Designing a nanobody against a bacterial XRE family regulator

The surface our nanobody covers runs from a long loop at the target's N terminus, across a patch of aromatic and aliphatic side chains, to helices bearing charged residues. The target is a bacterial transcriptional regulator of the XRE family. Every structure and binding effect here is computed, not measured.

Here is the target: MKKTIPGWDDTRITSSSGNIFVDLGFDEAEAQIMAMRVELMVSIEKHIAAQGWTQAEAAKRLGITQPRVSKLKKGAWDEFSVDMLLTLAARAGLHPELRLAA

Here is our starting nanobody: EVQLLESGGGEVQPGGSLRLSCAASGFTLSDYWMSWYRQAPGKQREWVSTIFHGGRTRYAESVKGRFTISRDNAKNTLYLQMSSLRAEDTAVYYCAKIVFDRDDGEFILDSWGQGTLVTVKP

Co-folded model of the target and the binder:
């Protein structure tokens, strides 16, 4: 499938810091928030899978449309605010906590 | 079958403009992060620009203000409008599909095209 190009063996898009958004040119403060959005989306998606919910069932429980559930599952972080993701996590039965590390 | 086909490269004078296209097939372009990367001979792959699911865009500092990434979802085609071109922009430009690995919460570079050569003459 993929063309062999010198230097393209590593297909993971990670930085030494582990925050892809820094590599994409977001400042460090924004990048932290964006990484949190992704973490929240992963947690919600894993919970949906663990519950065995269909997409329609997930939509009802989360209070969003089925196309929105699809976007969530595809990692469309820029279509969900942190506030929305926390709300979705709570509706799903997760218990989000805010922690600040120094 | 996922395919990405870049076109629009060529030779241009400094200060000139080019528009690159990337025709996508086998997937819906707006469902993924789509990126342009470039690679000059003997150099590492360099990220140029990304357009996200919702249409937000980001640019490498070296091209900011000169390049514009866009997409036409009806044509399933990604574009890179390049202006104020400089010698350091000479490279093969690649269109890339980036996918979300739900298990690890990571984005990976899933597919890329054959590339299109941009040469900015001195």
């Amino acid at each position: 499938m993929k063309k062999t190009i010198p230097g393209w063996d590593d297909t993971r898009i990670t930085s030494s810091s582990g925050n892809i958004f820094v590599d994409l040119g977001f400042d460090e403060a924004e990048a932290q928030i964006m990484a949190m959005r992704v973490e929240l989306m992963v947690s919600i998606e894993k919970h949906i899978a663990a519950q065995g919910w269909t997409q329609a069932e997930a939509a009802k429980r989360l209070g969003i449309t089925q196309p929105r559930v699809s976007k969530l599952k595809k990692g469309a972080w820029d279509e969900f605010s942190v506030d929305m993701l926390l709300t979705l996590a709570a509706r799903a039965g997760l218990h989000p906590e805010l922690r600040l590390a120094a | 079958e996922v395919q990405l086909l870049e076109s629009g490269g060529g030779e241009v004078q400094p200060g000139g403009s080019l528009r690159l296209s990337c025709a996508a097939s086998g997937f819906t372009l707006s469902d993924y992060w789509m990126s342009w990367y470039r690679q000059a001979p003997g150099k590492q792959r360099e990220w140029v620009s990304t357009i996200f699911h919702g249409g937000r865009t980001r640019y490498a500092e070296s091209v900011k203000g000169r390049f514009t990434i866009s997409r036409d979802n009806a044509k399933n085609t990604l574009y890179l409008q390049m202006s104020s071109l400089r010698a350091e922009d000479t490279a093969v430009y690649y269109c890339a599909k980036i996918v979300f690995d739900r298990d690890d919460g990571e984005f990976i570079l899933d597919s890329w095209g054959q590339g299109t050569l941009v040469t900015v003459k001195p």

We number each chain sequentially, without an antibody numbering scheme. At the outset, the binder's framework surrounds target W8, and its CDR3 runs alongside target T11 to I13 and reaches the helices. Binder W33 and F52 cover the patch around target L24 and W77. Each step mutates the best design so far.

1. We change S to N at position 30 and R to F at position 58, and predicted affinity falls far below the start. Binder S30 only grazes target K71, while binder R58 rests on target F26. The variant has no reliable pose, so we cannot divide the blame, and we keep neither mutation.

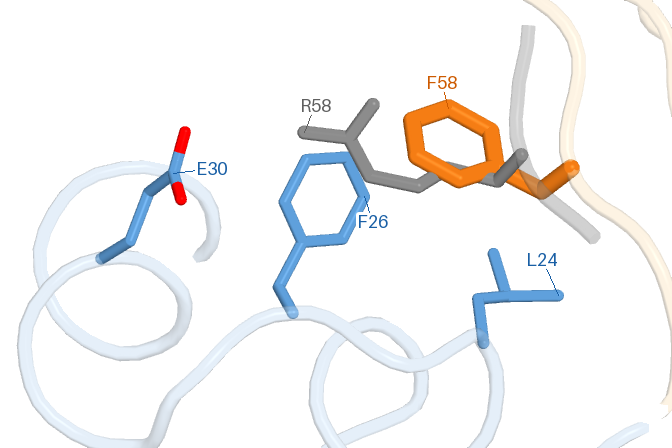
R to F at position 58, with the old side chain gray, the new one orange, and target L24, F26 and E30 blue. Only one of the repeated predictions is pictured each time, with dashes for its possible hydrogen bonds; a bond that most other predictions lack is treated as absent in the text.

2. With F to N at position 107, the modelled grip is looser than before. In CDR3, F107 pairs its backbone with target I13 and lays its ring against target I20. The variant cannot be placed with confidence, but a small polar amide is plausibly a poor partner for isoleucine. F107 stays.

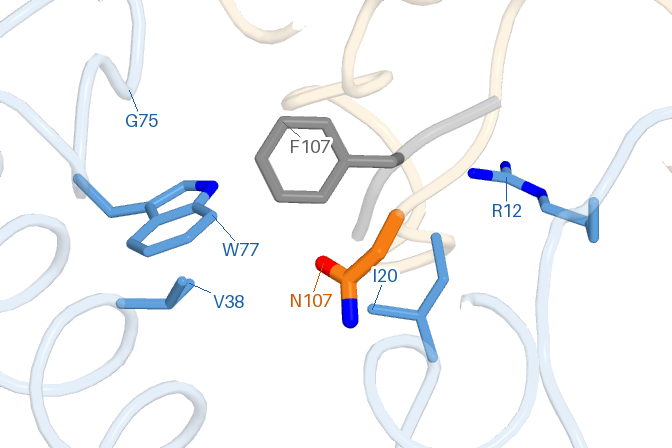
F to N at position 107, laid onto the earlier design's pose, near target I20, V38 and W77.

3. Consider F to Y at position 52 with R to K at position 102: predicted to be far looser than the best design so far. Binder F52 sits among target L24, F26 and W77, and binder R102 forms a salt bridge with target E45. Burying a hydroxyl may be costly, but with paired mutations and no dependable pose, that is a guess. We drop both.

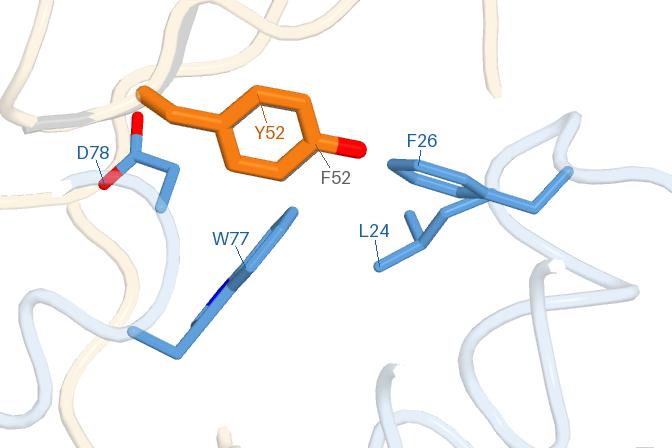
F to Y at position 52, among target L24, F26 and W77.

4. We change H to V at position 53, I to W at 98, F to W at 100 and I to Y at 108; computed affinity roughly matches the best design so far. Binder V53 still meets target A76, and W98 trades target I13 for I20 and L24. Binder W100 gains target M41 and K73 but leaves V38, while Y108 keeps only target R12. Backbone hydrogen bonds to target K2, P6 and I13 disappear, perhaps offsetting the larger rings. Nothing carries forward.

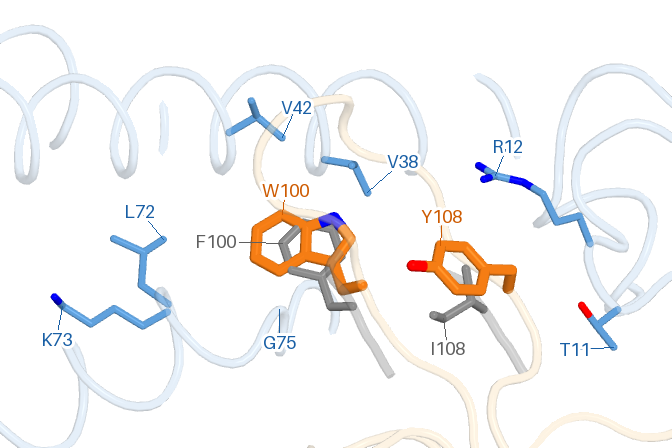
F to W at position 100 and I to Y at 108, with target T11, R12, V42 and K73.

5. With R to H at position 56 and F to L at position 107, the expected grip is looser. The first removes an arginine close to the like-charged target R37, and the second removes the ring against target I20. No trustworthy pose emerges to explain the loss, and we discard both.

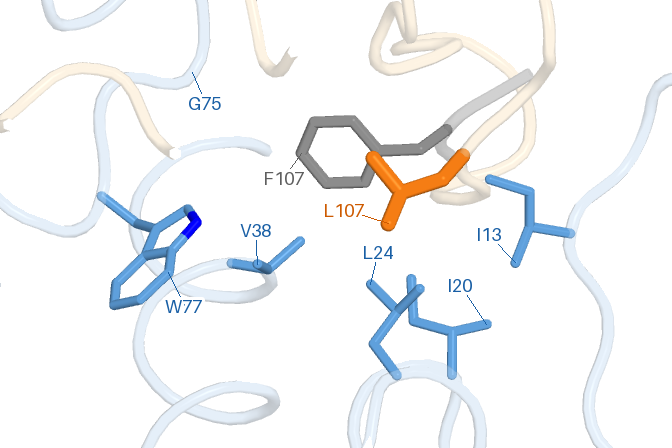
F to L at position 107, near target I13, I20 and V38.

6. Consider L to I at position 109: looser, by prediction, than the best design so far. Binder L109 nestles against target W8 and T11 and pairs its backbone with the latter. The new pose is uncertain, but side-chain shape seems to matter beyond hydrophobicity. Leucine stays.

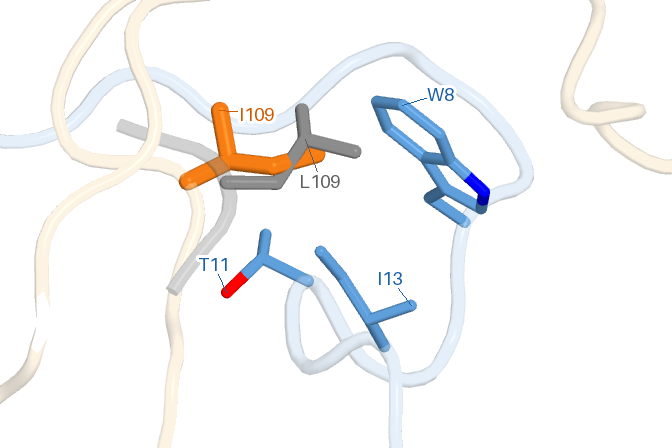
L to I at position 109, beside target W8, T11 and I13.

7. We change W to F at position 33, and predicted affinity decreases. This CDR1 tryptophan spans target I20, F21, L24 and W77. A smaller ring presumably covers that greasy patch less well, though we have no firm pose to check. We retain W33.

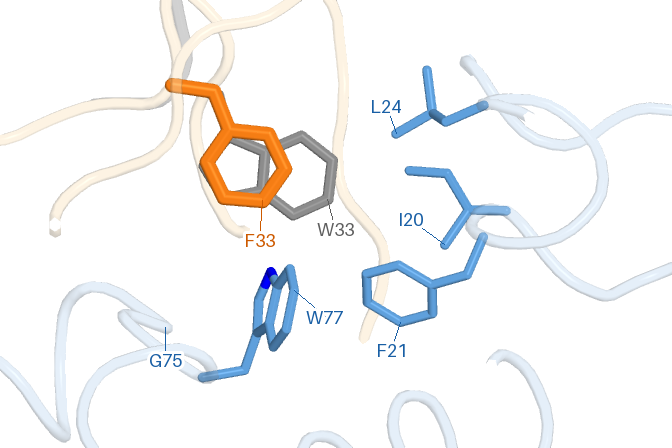
W to F at position 33, facing target I20, F21, L24 and W77.

8. With I to F at position 108, the modelled grip is about as tight as before. Isoleucine touches target T11 and R12, whereas phenylalanine touches only R12. There appears to be room for a ring but no reward, so we keep I108.

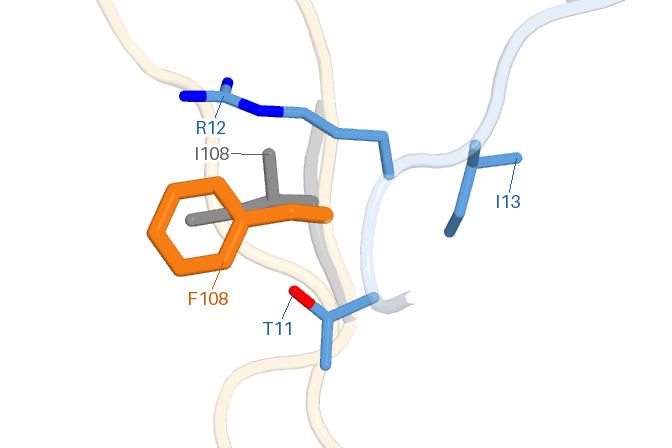
I to F at position 108, alongside target T11, R12 and I13.

9. Consider R to V at position 102: predicted to be tighter than the best design so far. Arginine forms a salt bridge with target E45 but also lies near the positive target K73. Valine instead makes nonpolar contact with target V42 and E45. Easing the repulsion may outweigh losing both the bridge and binder D110's hydrogen bond to target K2. We carry V102 forward.

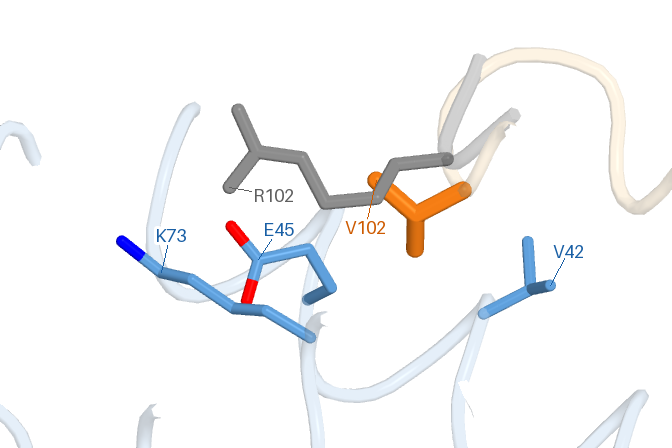
R to V at position 102, with target V42, E45 and K73.

10. We change W to L at position 33, F to I at 107, I to L at 108 and L to N at 109; computed affinity drops steeply. This strips the large ring from target I20, F21, L24 and W77 and rebuilds the stretch lying along target T11 to I13. Without a credible pose we cannot single out a cause, and we keep none.

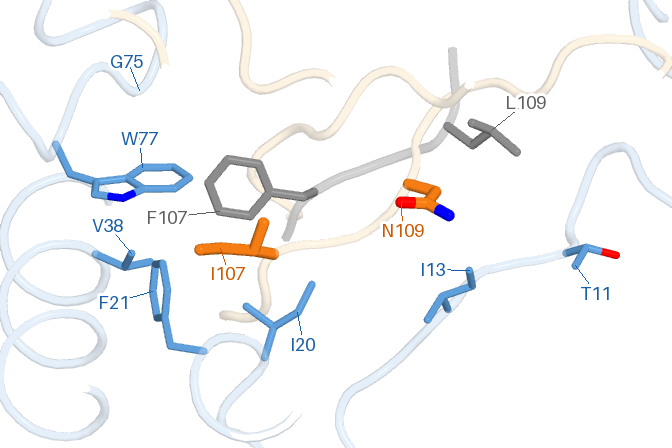
F to I at position 107 and L to N at 109, near target T11, I13 and I20.

11. With F to M at position 52 and L to P at position 109, the expected grip is looser. Methionine keeps target F26 but loses L24 and W77. Proline, which has no backbone NH, loses the pairing with target T11 and touches only target I5. Binder Q39 also releases target P6 and W8, although binder Q44 gains a hydrogen bond to target D10. Either mutation could be responsible, and both go.

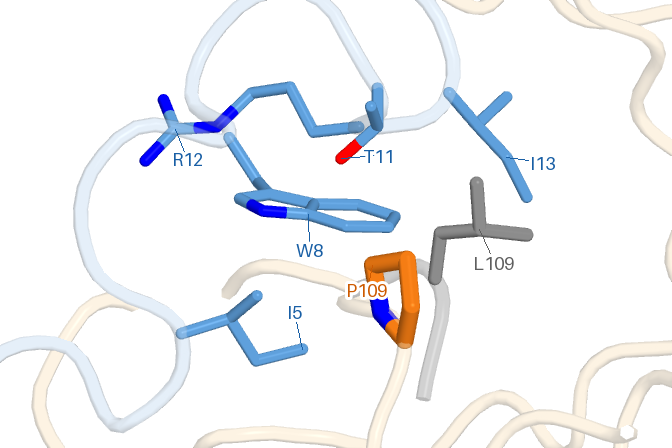
L to P at position 109, with target I5, W8 and T11.

12. Consider R to H at position 58 with F to M at position 100: modelled as tighter than the best design so far. Histidine keeps target F26 and adds contact with L24, including a hydrogen bond to its backbone. Methionine gives up target V38 but holds V42, K74 and G75. Elsewhere, binder W33 and F52 lose target L24. The new hydrogen bond may help, but neither mutation is tested alone. We adopt both.

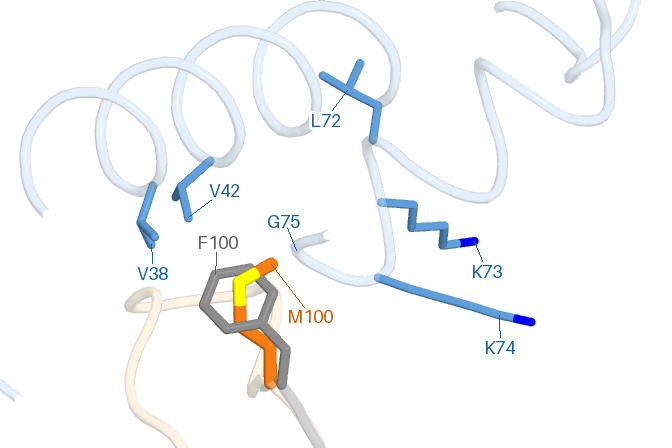
F to M at position 100, among target V38, V42, K74 and G75.

13. We change I to Y at position 108, and predicted affinity stays about level. Tyrosine keeps target T11 and adds R12, while binder W33 gains a hydrogen bond to the backbone of target G75. These extra contacts bring no evident benefit, so the design stays as it is.

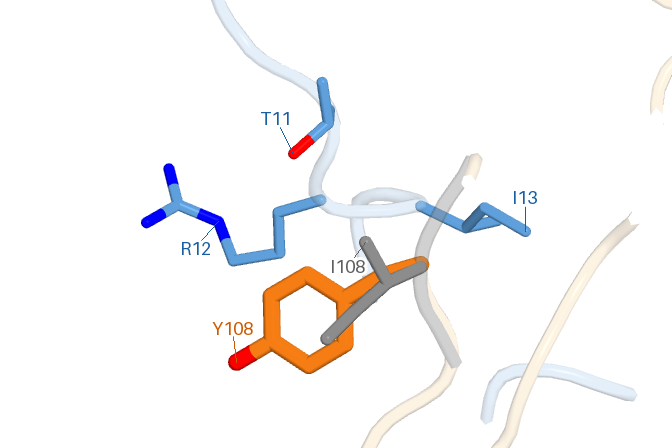
I to Y at position 108, alongside target T11, R12 and I13.

14. With L to Q at position 109, the computed grip is looser. Glutamine preserves the backbone pairing with target T11 and contact with I13, but no longer leans on W8 or T11. A new salt bridge from binder D101 to target R12 does not compensate, which suggests that leucine's nonpolar fit matters in itself. We keep leucine.

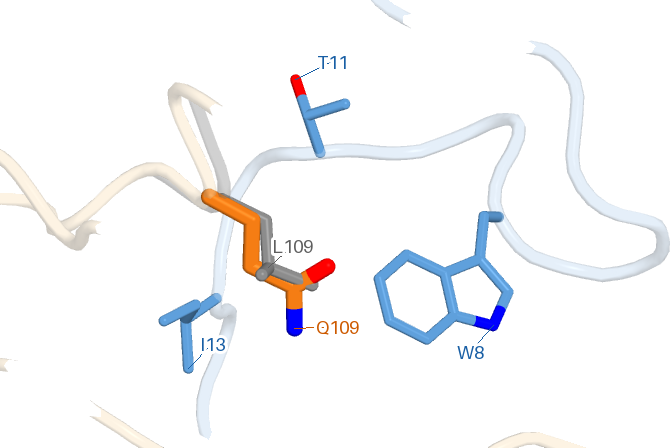
L to Q at position 109, beside target W8, T11 and I13.

15. Consider R to T at position 56 with I to Y at position 108: predicted to be tighter than the best design so far. Threonine gives up arginine's salt bridge to target E30, keeps the contacts with target W77 and D78, and adds a side-chain hydrogen bond to D78. Tyrosine again reaches target R12. Since tyrosine alone is neutral in step 13, the gain likely depends on threonine, whose short hydroxyl side chain suits a nearby carboxylate. Both carry forward.

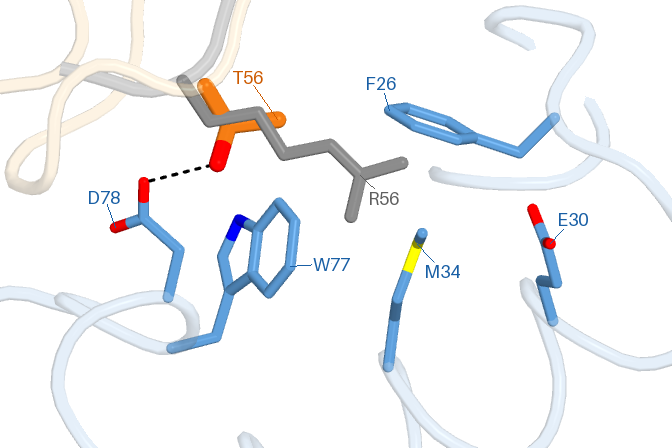
R to T at position 56, near target E30, W77 and D78.

16. We change H to K at position 58, and modelled affinity decreases. Histidine hydrogen-bonds to the backbone of target L24 and F26. Lysine bonds to target G25 instead, staying against F26 but leaving L24. A long, flexible cation may fit this spot less well, so H58 remains.

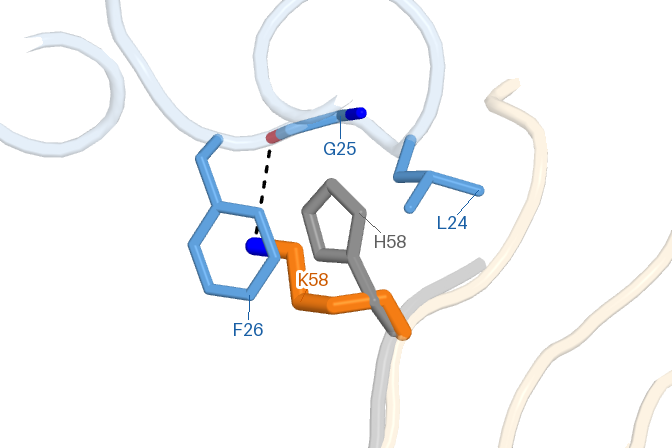
H to K at position 58, over target L24, G25 and F26.

17. With T to K at position 56 and L to T at position 109, the expected grip is far looser. Lysine forfeits the side-chain hydrogen bond to target D78. Binder T109 leaves target W8 and T11 for the backbone of T4, and binder Q39 loses its bonds to target P6 and W8. Both sites seem to suffer, and we keep neither mutation.

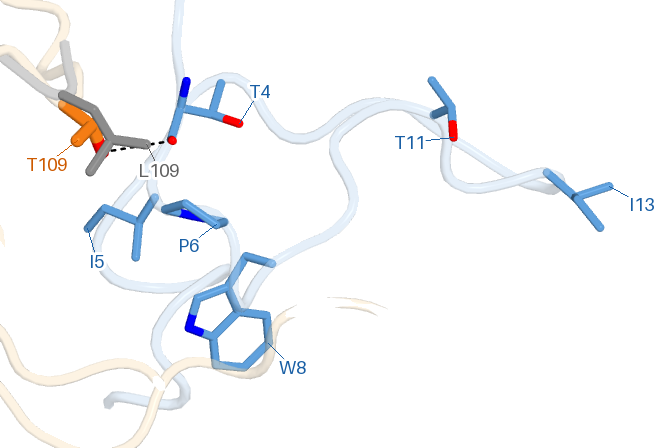
L to T at position 109, with target T4, W8 and T11.

18. Consider Y to W at position 32, H to G at 58, E to K at 106 and S to T at 111: computed to be tighter than the best design so far. Binder W32 settles against target K74, which tyrosine only brushes, while binder D31 loses its salt bridge there. Binder K106 meets target R12 despite their like charges, and T111 makes no lasting contact. Glycine surrenders histidine's hydrogen bonds, yet binder W47 now reaches target I13 and I20, and binder T50 reaches target L24. Removing a side chain may let this face sit closer, but no mutation earns sole credit. We keep them all.

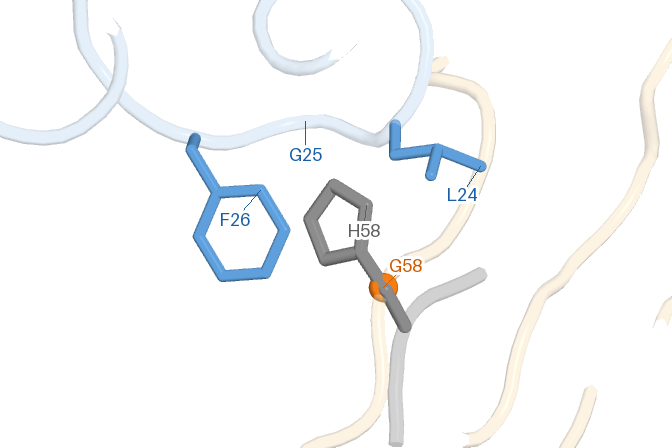
H to G at position 58, over target L24, G25 and F26.

Step 18 gives our best design overall, predicted to bind far more tightly than the start. It carries W32, T56, G58, M100, V102, K106, Y108 and T111.

Here is its sequence: EVQLLESGGGEVQPGGSLRLSCAASGFTLSDWWMSWYRQAPGKQREWVSTIFHGGTTGYAESVKGRFTISRDNAKNTLYLQMSSLRAEDTAVYYCAKIVMDVDDGKFYLDTWGQGTLVTVKP

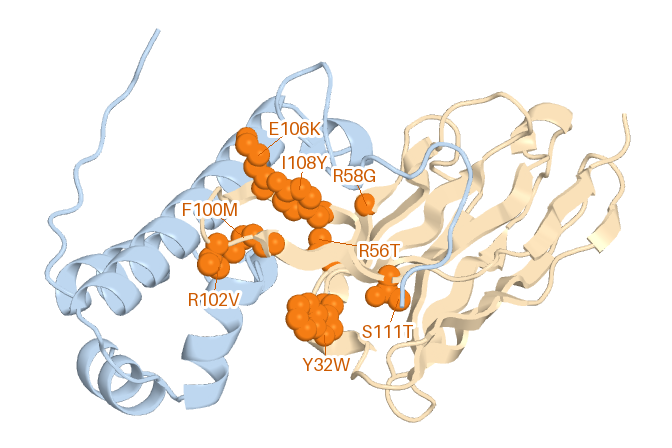
The whole final complex, with the target pale blue, the binder pale orange and side chains that differ from the start as orange spheres.

So what does this target want? The predictions favor aromatic binder residues W33, F52 and F107 over the hydrophobic patch around target I20 and W77. Along the target's N-terminal loop, they favor leucine at binder position 109, backbone pairing with target T11 and I13, and a framework wrapped around target W8. They also favor threonine at binder position 56 beside target D78, and uncharged valine at 102 near target K73. Binder position 108 tolerates isoleucine or an aromatic ring, while methionine at 100 and histidine or glycine at 58 do well in combination with other mutations. They argue against lysine at 58, smaller side chains at 33 or 107, and every replacement tried for L109, even isoleucine.